# A nanobody against the helix and strand face of an iron-only hydrogenase system regulator

The binder covers a patch of a bacterial iron-only hydrogenase system regulator where a helix lies beside an exposed β-strand. The helix presents acidic side chains near one end and a lysine farther along, while the strand offers backbone hydrogen bonds. Hydrophobic side chains lie between them.

Target sequence: MRRIAVIGAILEKPGVSQKAFNDTISSFKGIVKGRMGIPVAEEDLAVISITLQGDLDEINALTGKLGNLPGVTVRTAVSSDLKAGGA

The binder is a 122-residue nanobody (VHH) with this starting sequence: QVQLQESGGGLVQPGGSLRLSCAASGFTVGDYFMSWVRQAPGEGREWVSYIYSDTTKTYYARSVKGRFTIARDNVKNTLYLLMDSLKSDDTAVYYCARQGVDEETNEIEIHWGQGTQVTVSS

Here is the predicted structure of the unmutated complex.
């Protein structure tokens, strides 16, 4: 069953982990529906949101791999249900 | 109550083998995304391996691929990490982890075990 999810990520000192972060997302591009990033250069931070649609195991794998990167904090919200079209 | 208890760590010579176990209670290991994560002294955590729910699909970090095997036994409700050809760089505390959706918050939550020490020394 497919799910909709959003990963909210904060990257501290993003030059350290940003390449690995981007490479990791690229390896899961089959579930990535969109992303947005806002640099906060004066604080040496980046804030990235990633919208996902796909199998829950893939969402879990991406969440875990991103959260293990140095300086990266993630939280992932997952929809309770996906419904096919309207009534 | 979700509980994870690792065991099977110890001291081993380079080239040796170990089998880590993670006994689970409060849930069925076959229903969840499960993983092994290690942390060496003074280092960040490294994701070593994971196994998908309801499948045999697995992943290994390049540093351990071909040497480590993740497996689960649904009858004993236990996750395993079989480690062969151990190197000094494998010295770390190894943690078993379960990832799943928390029904109250609709967020992915990770439950960790207490860890088991693996020391590889010549």

All structures and binding effects described here are computed, and none is measured. Residues are numbered sequentially along each chain, without an antibody numbering scheme.

In the starting model, the binder's first two recognition loops, CDR1 and CDR2, cover the helix, with binder K57 forming a salt bridge to target E58. The third loop, CDR3, reaches across to pair with the strand. Each trial is compared with the working design, meaning the best design so far.

## Trial 1: F33I

The predicted effect of F33I is highly unfavorable for binding. Binder F33, in CDR1, rests against target D57, N60 and A61 on the helix. With isoleucine there, the model finds no reliable placement for the nanobody. A branched side chain may fit poorly where the flat ring lay, but there are no dependable new contacts to confirm this.

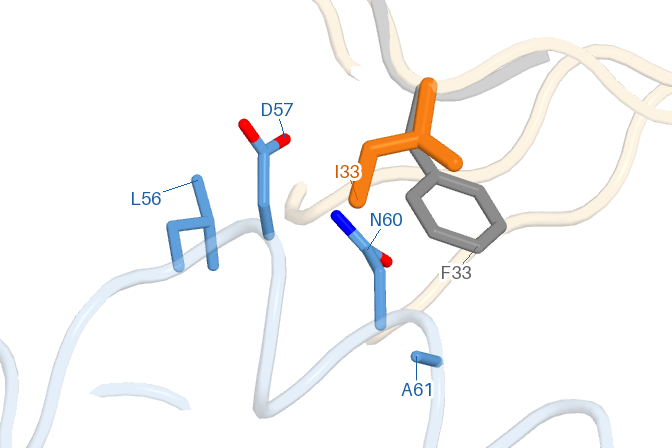
F33I is overlaid on the earlier pose, with the old side chain in gray, the new one in orange, and target L56, D57, N60 and A61 in blue. Each close-up shows one of several predicted models, with close polar atoms joined by dashes; the text counts only contacts that most of the models share.

## Trial 2: F33L+E107D+I108L

Following F33L+E107D+I108L, the nanobody is predicted to bind much more weakly. Besides removing the CDR1 ring, this alters two CDR3 residues. Binder E107 forms a salt bridge with target R75 and touches T76, while binder I108 nestles among target I59, N60, T63, T76 and V78. Aspartate shortens the acid's reach and leucine moves the side-chain branch, so even these conservative mutations could spoil a close fit. The variant's pose is uncertain, and this trial cannot separate their effects.

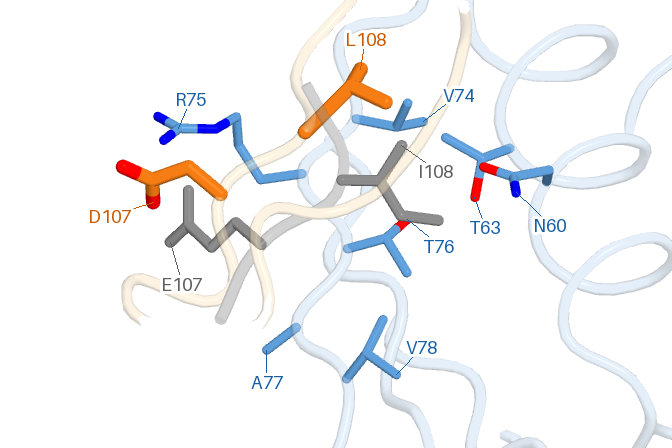
I108L and E107D are overlaid on the earlier pose beside target N60, T63 and V74 through V78.

## Trial 3: F33L+Y52G

Built into the working design, F33L+Y52G roughly preserves predicted binding. Binder L33 keeps contact with target N60 and A61 but lets go of D57. In CDR2, binder Y52 lies against target D57 and E58 and hydrogen-bonds to E58, whereas glycine only grazes D57. The salt bridge from binder K57 to target E58 also disappears. The contacts do not explain why these losses cost so little, and the pair is not carried forward.

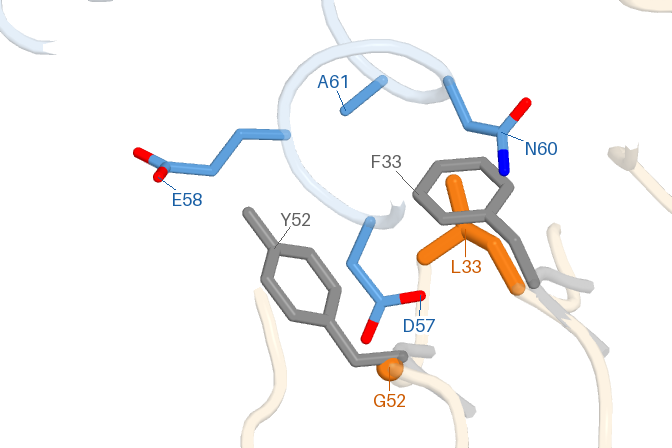
F33L and Y52G are shown with target D57, E58, N60 and A61.

## Trial 4: Y59F+I108T

If Y59F+I108T is made, binding is expected to be severely compromised. Binder Y59, in CDR2, leans on target K65, and phenylalanine removes its hydroxyl. Threonine at binder position 108 puts a smaller, polar group into the seam between helix and strand. Lost hydrophobic packing is a plausible cause, though the mutations come together and the variant has no trustworthy pose.

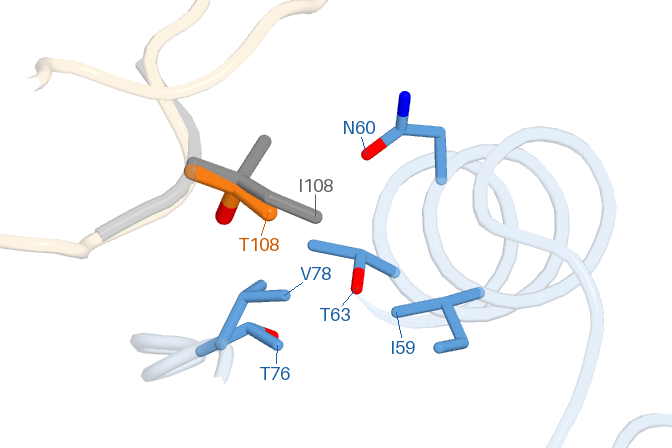
I108T is shown among target I59, N60, T63, T76 and V78.

## Trial 5: F33L

In the calculations, F33L alone is predicted to leave binding about unchanged. Leucine again touches target N60 and A61 without reaching D57, and binder Q99 gains a backbone hydrogen bond to target N60. An aromatic ring therefore seems dispensable here, which points toward the CDR3 mutations as the trouble in trial 2. The starting sequence remains the working design.

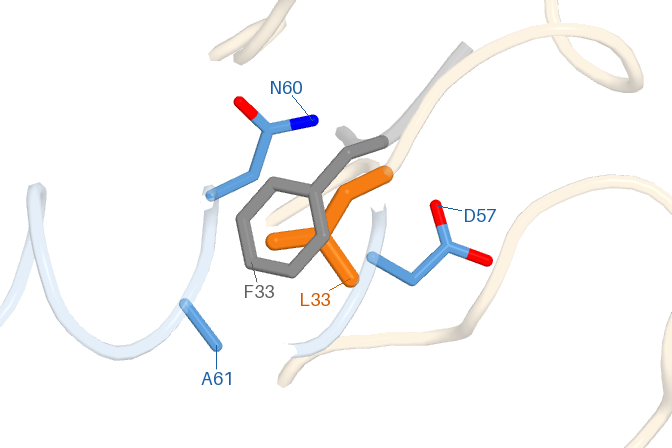
F33L is shown beside target D57, N60 and A61.

## Trial 6: Y50S

Y50S weakens predicted binding. Binder Y50, in CDR2, covers target A61 and K65, where a broad ring suits the alanine methyl and the lysine's hydrocarbon stem. Serine is probably too short to cover that surface, although the variant cannot be placed with confidence.

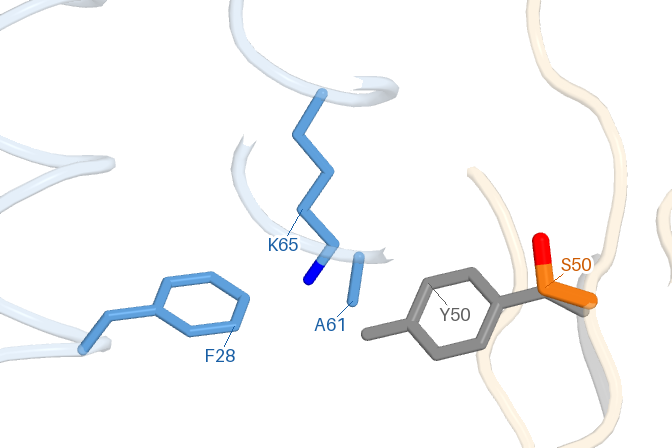
Y50S is shown with target F28, A61 and K65.

## Trial 7: Q99H

The computed effect of Q99H is favorable for binding. Binder Q99, in CDR3, hydrogen-bonds to the backbone of target N60, while histidine packs against that residue instead. A compact, rigid ring may fit the helix better than a flexible amide. The gain comes even though binder D54 now sits near the similarly charged target D57. Q99H enters the working design.

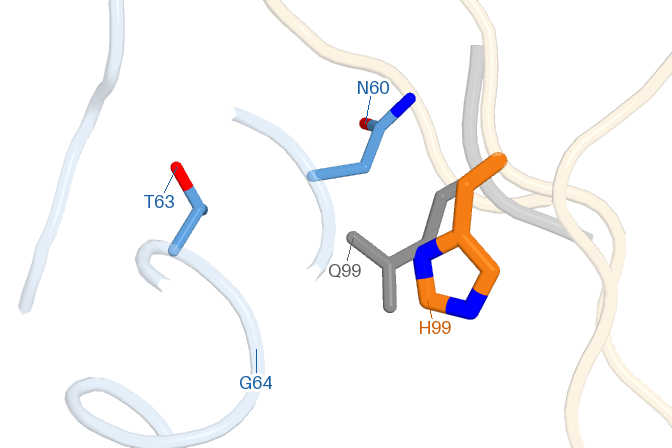
Q99H is shown beside target N60, T63 and G64.

## Trial 8: Y52G+T55S

Following Y52G+T55S, the nanobody is expected to bind more weakly. Glycine again gives up the tyrosine's packing and its hydrogen bond to target E58, and binder K57 loses its salt bridge. Binder position 55, also in CDR2, makes no lasting target contact as either threonine or serine. The missing ring is the tempting explanation, but Y52G is tolerated in trial 3, so the surrounding sequence or T55S may matter too.

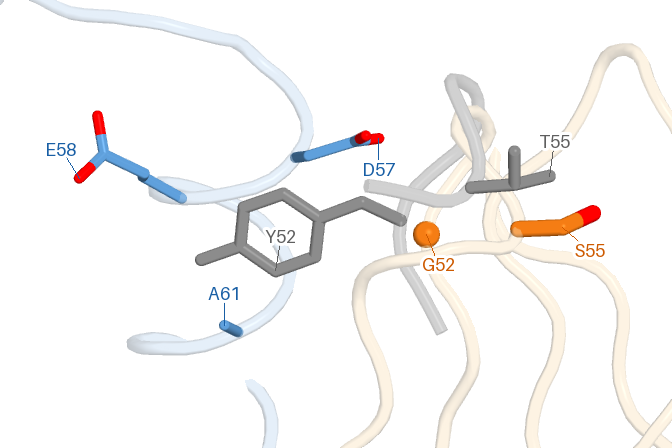
Y52G and T55S are shown with target D57, E58 and A61.

## Trial 9: F33V+Y59F+N106L

Introduced into the working design, F33V+Y59F+N106L tightens modelled binding. Binder V33 touches target D57 and N60 but no longer A61, and binder F59 loses steady contact with target K65. In CDR3, L106 keeps the asparagine's backbone hydrogen bond with target V78 and adds packing against S80.

Elsewhere, binder framework residue R45 gains a hydrogen bond to the backbone of target G67, and binder E103 forms a salt bridge with target R3, while binder K57 loses its bridge to target E58. Such scattered changes suggest that the nanobody settles a little differently. All three mutations are carried forward, and this trial alone cannot apportion the credit.

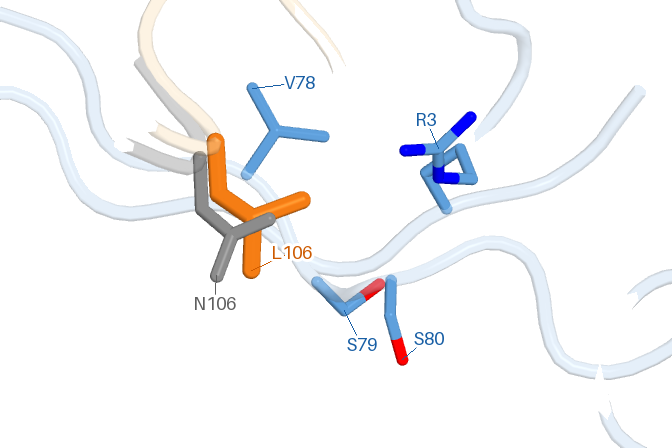
N106L is shown with target R3, V78, S79 and S80.

## Trial 10: D54R+E107L

If D54R+E107L is made, binding is expected to improve. Binder D54, in CDR2, brushes target D57, while arginine makes no persistent contact, so any benefit there may come from removing repulsion between acids. At binder position 107, leucine trades the salt bridge with target R75 for packing against A77. Exposed salt bridges compete with water, which can make such a trade worthwhile. Both mutations join the working design, with their separate contributions unresolved.

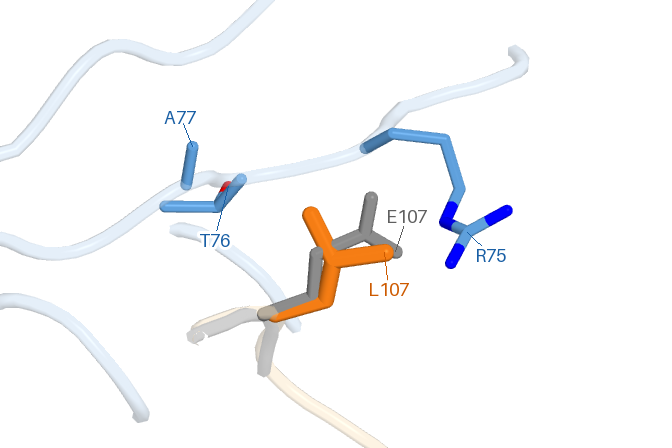
E107L is shown beside target R75, T76 and A77.

## Trial 11: L107D

In the calculations, L107D is predicted to weaken binding. Aspartate restores a salt bridge to target R75 but gives up leucine's contact with target A77. This single mutation suggests that nonpolar packing on the strand is worth more here than a charge pair made by a short acid. Leucine stays.

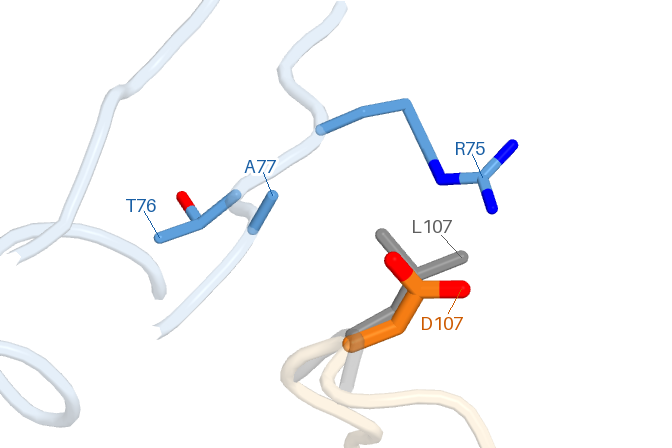
L107D is shown beside target R75, T76 and A77.

## Trial 12: Y52R

Y52R weakens computed binding. Binder Y52 now spreads over target D57, E58 and A61 and hydrogen-bonds to E58. Arginine forms salt bridges with target D55 and D57 but packs only against D57, and binder Y50 loses its hydrogen bond to the backbone of target K65. Matching this acidic patch with a positive charge apparently does not make up for the disturbed fit.

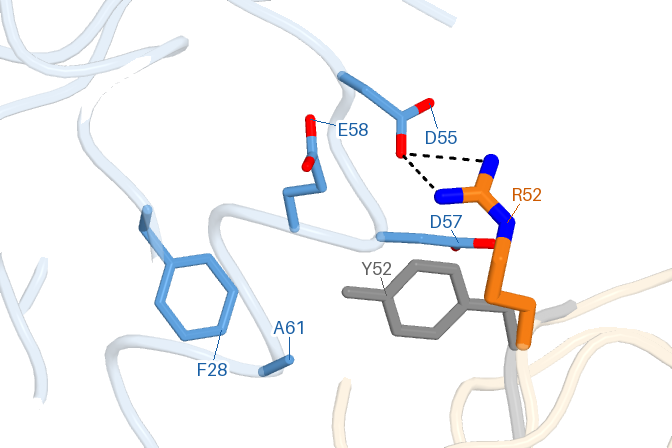
Y52R is shown with target F28, D55, D57, E58 and A61.

## Trial 13: S53P+G100S

The predicted effect of S53P+G100S is strongly unfavorable for binding. Binder S53, in CDR2, hydrogen-bonds to target D57 through both backbone and side chain, and proline has neither an amide hydrogen nor a hydroxyl to offer. Binder G100 only skims target N60, but serine could crowd or reshape CDR3. No reliable pose emerges, and either mutation could be responsible.

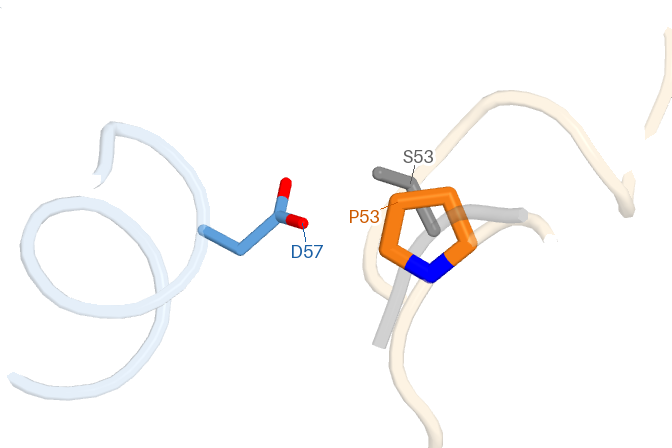
S53P is shown beside target D57.

## Trial 14: V33F

Following V33F, the nanobody is predicted to bind far more weakly. The restored phenylalanine keeps contact with target D57 and N60 and regains A61, while binder F59 comes to rest on target K65. These added contacts do not explain the loss, though the larger ring may keep the rest of the interface from seating well. This reversion isolates valine as important in the working design. Given the F33I result in the starting sequence, branching alone cannot account for its advantage.

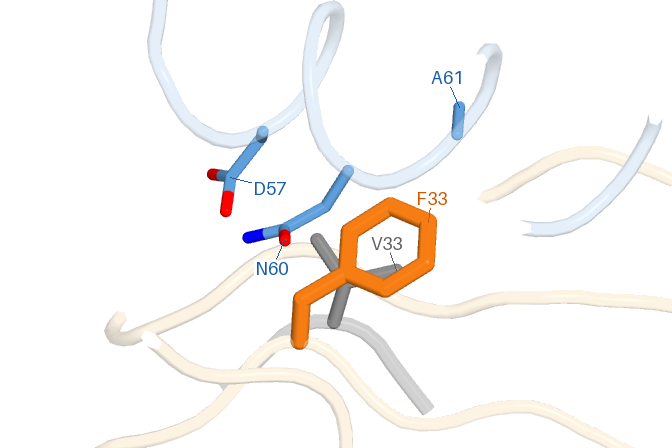
V33F is shown beside target D57, N60 and A61.

## Trial 15: V101Y

Placed in the working design, V101Y greatly loosens predicted binding. Binder V101, in CDR3, meets target L56 and V78, a hydrophobic pair well suited to a small aliphatic side chain. Tyrosine may be too bulky for this spot, although the model yields no dependable complex in which to check.

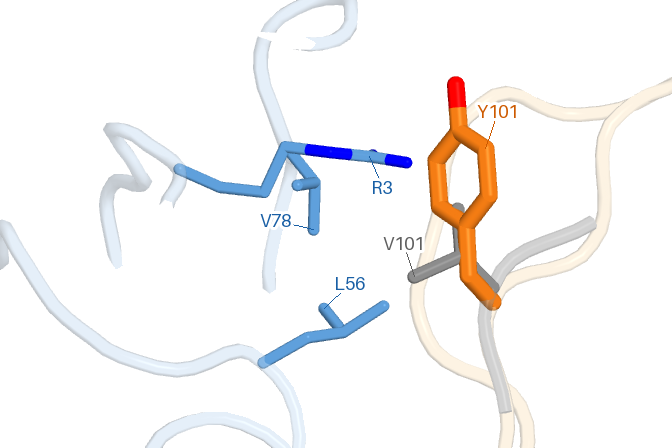
V101Y is shown with target R3, L56 and V78.

## Trial 16: L106N+L107D

If L106N+L107D is made, binding is expected to suffer badly. Polar residues replace the binder leucines that touch target S80 and A77, and the pose becomes uncertain. The loss is larger than with L107D alone, suggesting that the L106 side chain also contributes, even though asparagine can make the same backbone bond to target V78. Neither mutation is kept.

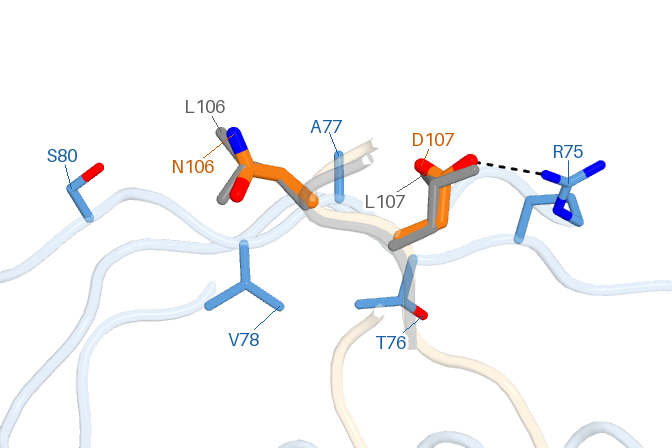
L106N and L107D are shown along target R75, T76, A77, V78 and S80.

## The final design

The best design overall carries F33V+D54R+Y59F+Q99H+N106L+E107L, from trials 7, 9 and 10. It is predicted to bind far better than the start, and its interface is modelled with confidence.

Final sequence: QVQLQESGGGLVQPGGSLRLSCAASGFTVGDYVMSWVRQAPGEGREWVSYIYSRTTKTFYARSVKGRFTIARDNVKNTLYLLMDSLKSDDTAVYYCARHGVDEETLLIEIHWGQGTQVTVSS

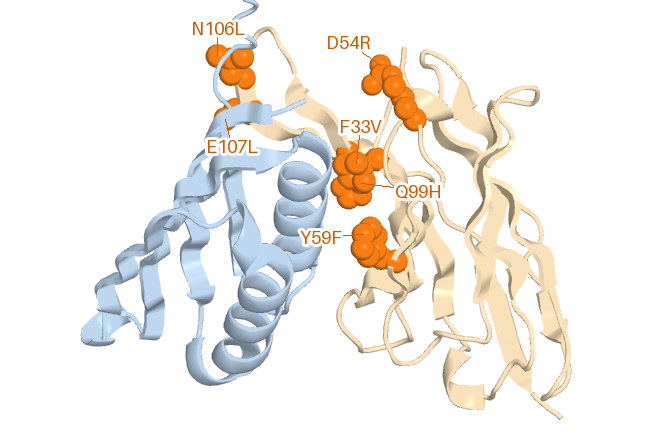
The whole final complex shows the target in pale blue and the binder in pale orange, with side chains that differ from the start as orange spheres.

## What this target wants from a binder

Along the strand, the predictions favor backbone pairing supported by aliphatic side chains. Binder L106 and I108 hydrogen-bond to the backbone of target V78 and T76, with I108 also filling the seam beside the helix. Binder L107 covers target A77, and the compact binder V101 meets target L56 and V78.

On the helix, they favor a small valine at binder position 33 and histidine at 99, both against target N60. Binder Y50 and Y52 supply packing and hydrogen bonds, and binder S53 holds target D57. An acid at binder position 54 may be best left out, though that change is never tested alone. At the helix's far end, binder framework residues V37, R45 and W47 cover the stretch around target K65, G67 and N68.

In this setting the predictions discourage aromatic bulk at binder positions 33 and 101, serine at 50, arginine at 52 and aspartate at 107. Proline at 53 and replacements for I108 also look risky, on evidence from combined mutations only. Close fit appears to count for more on this surface than an added salt bridge.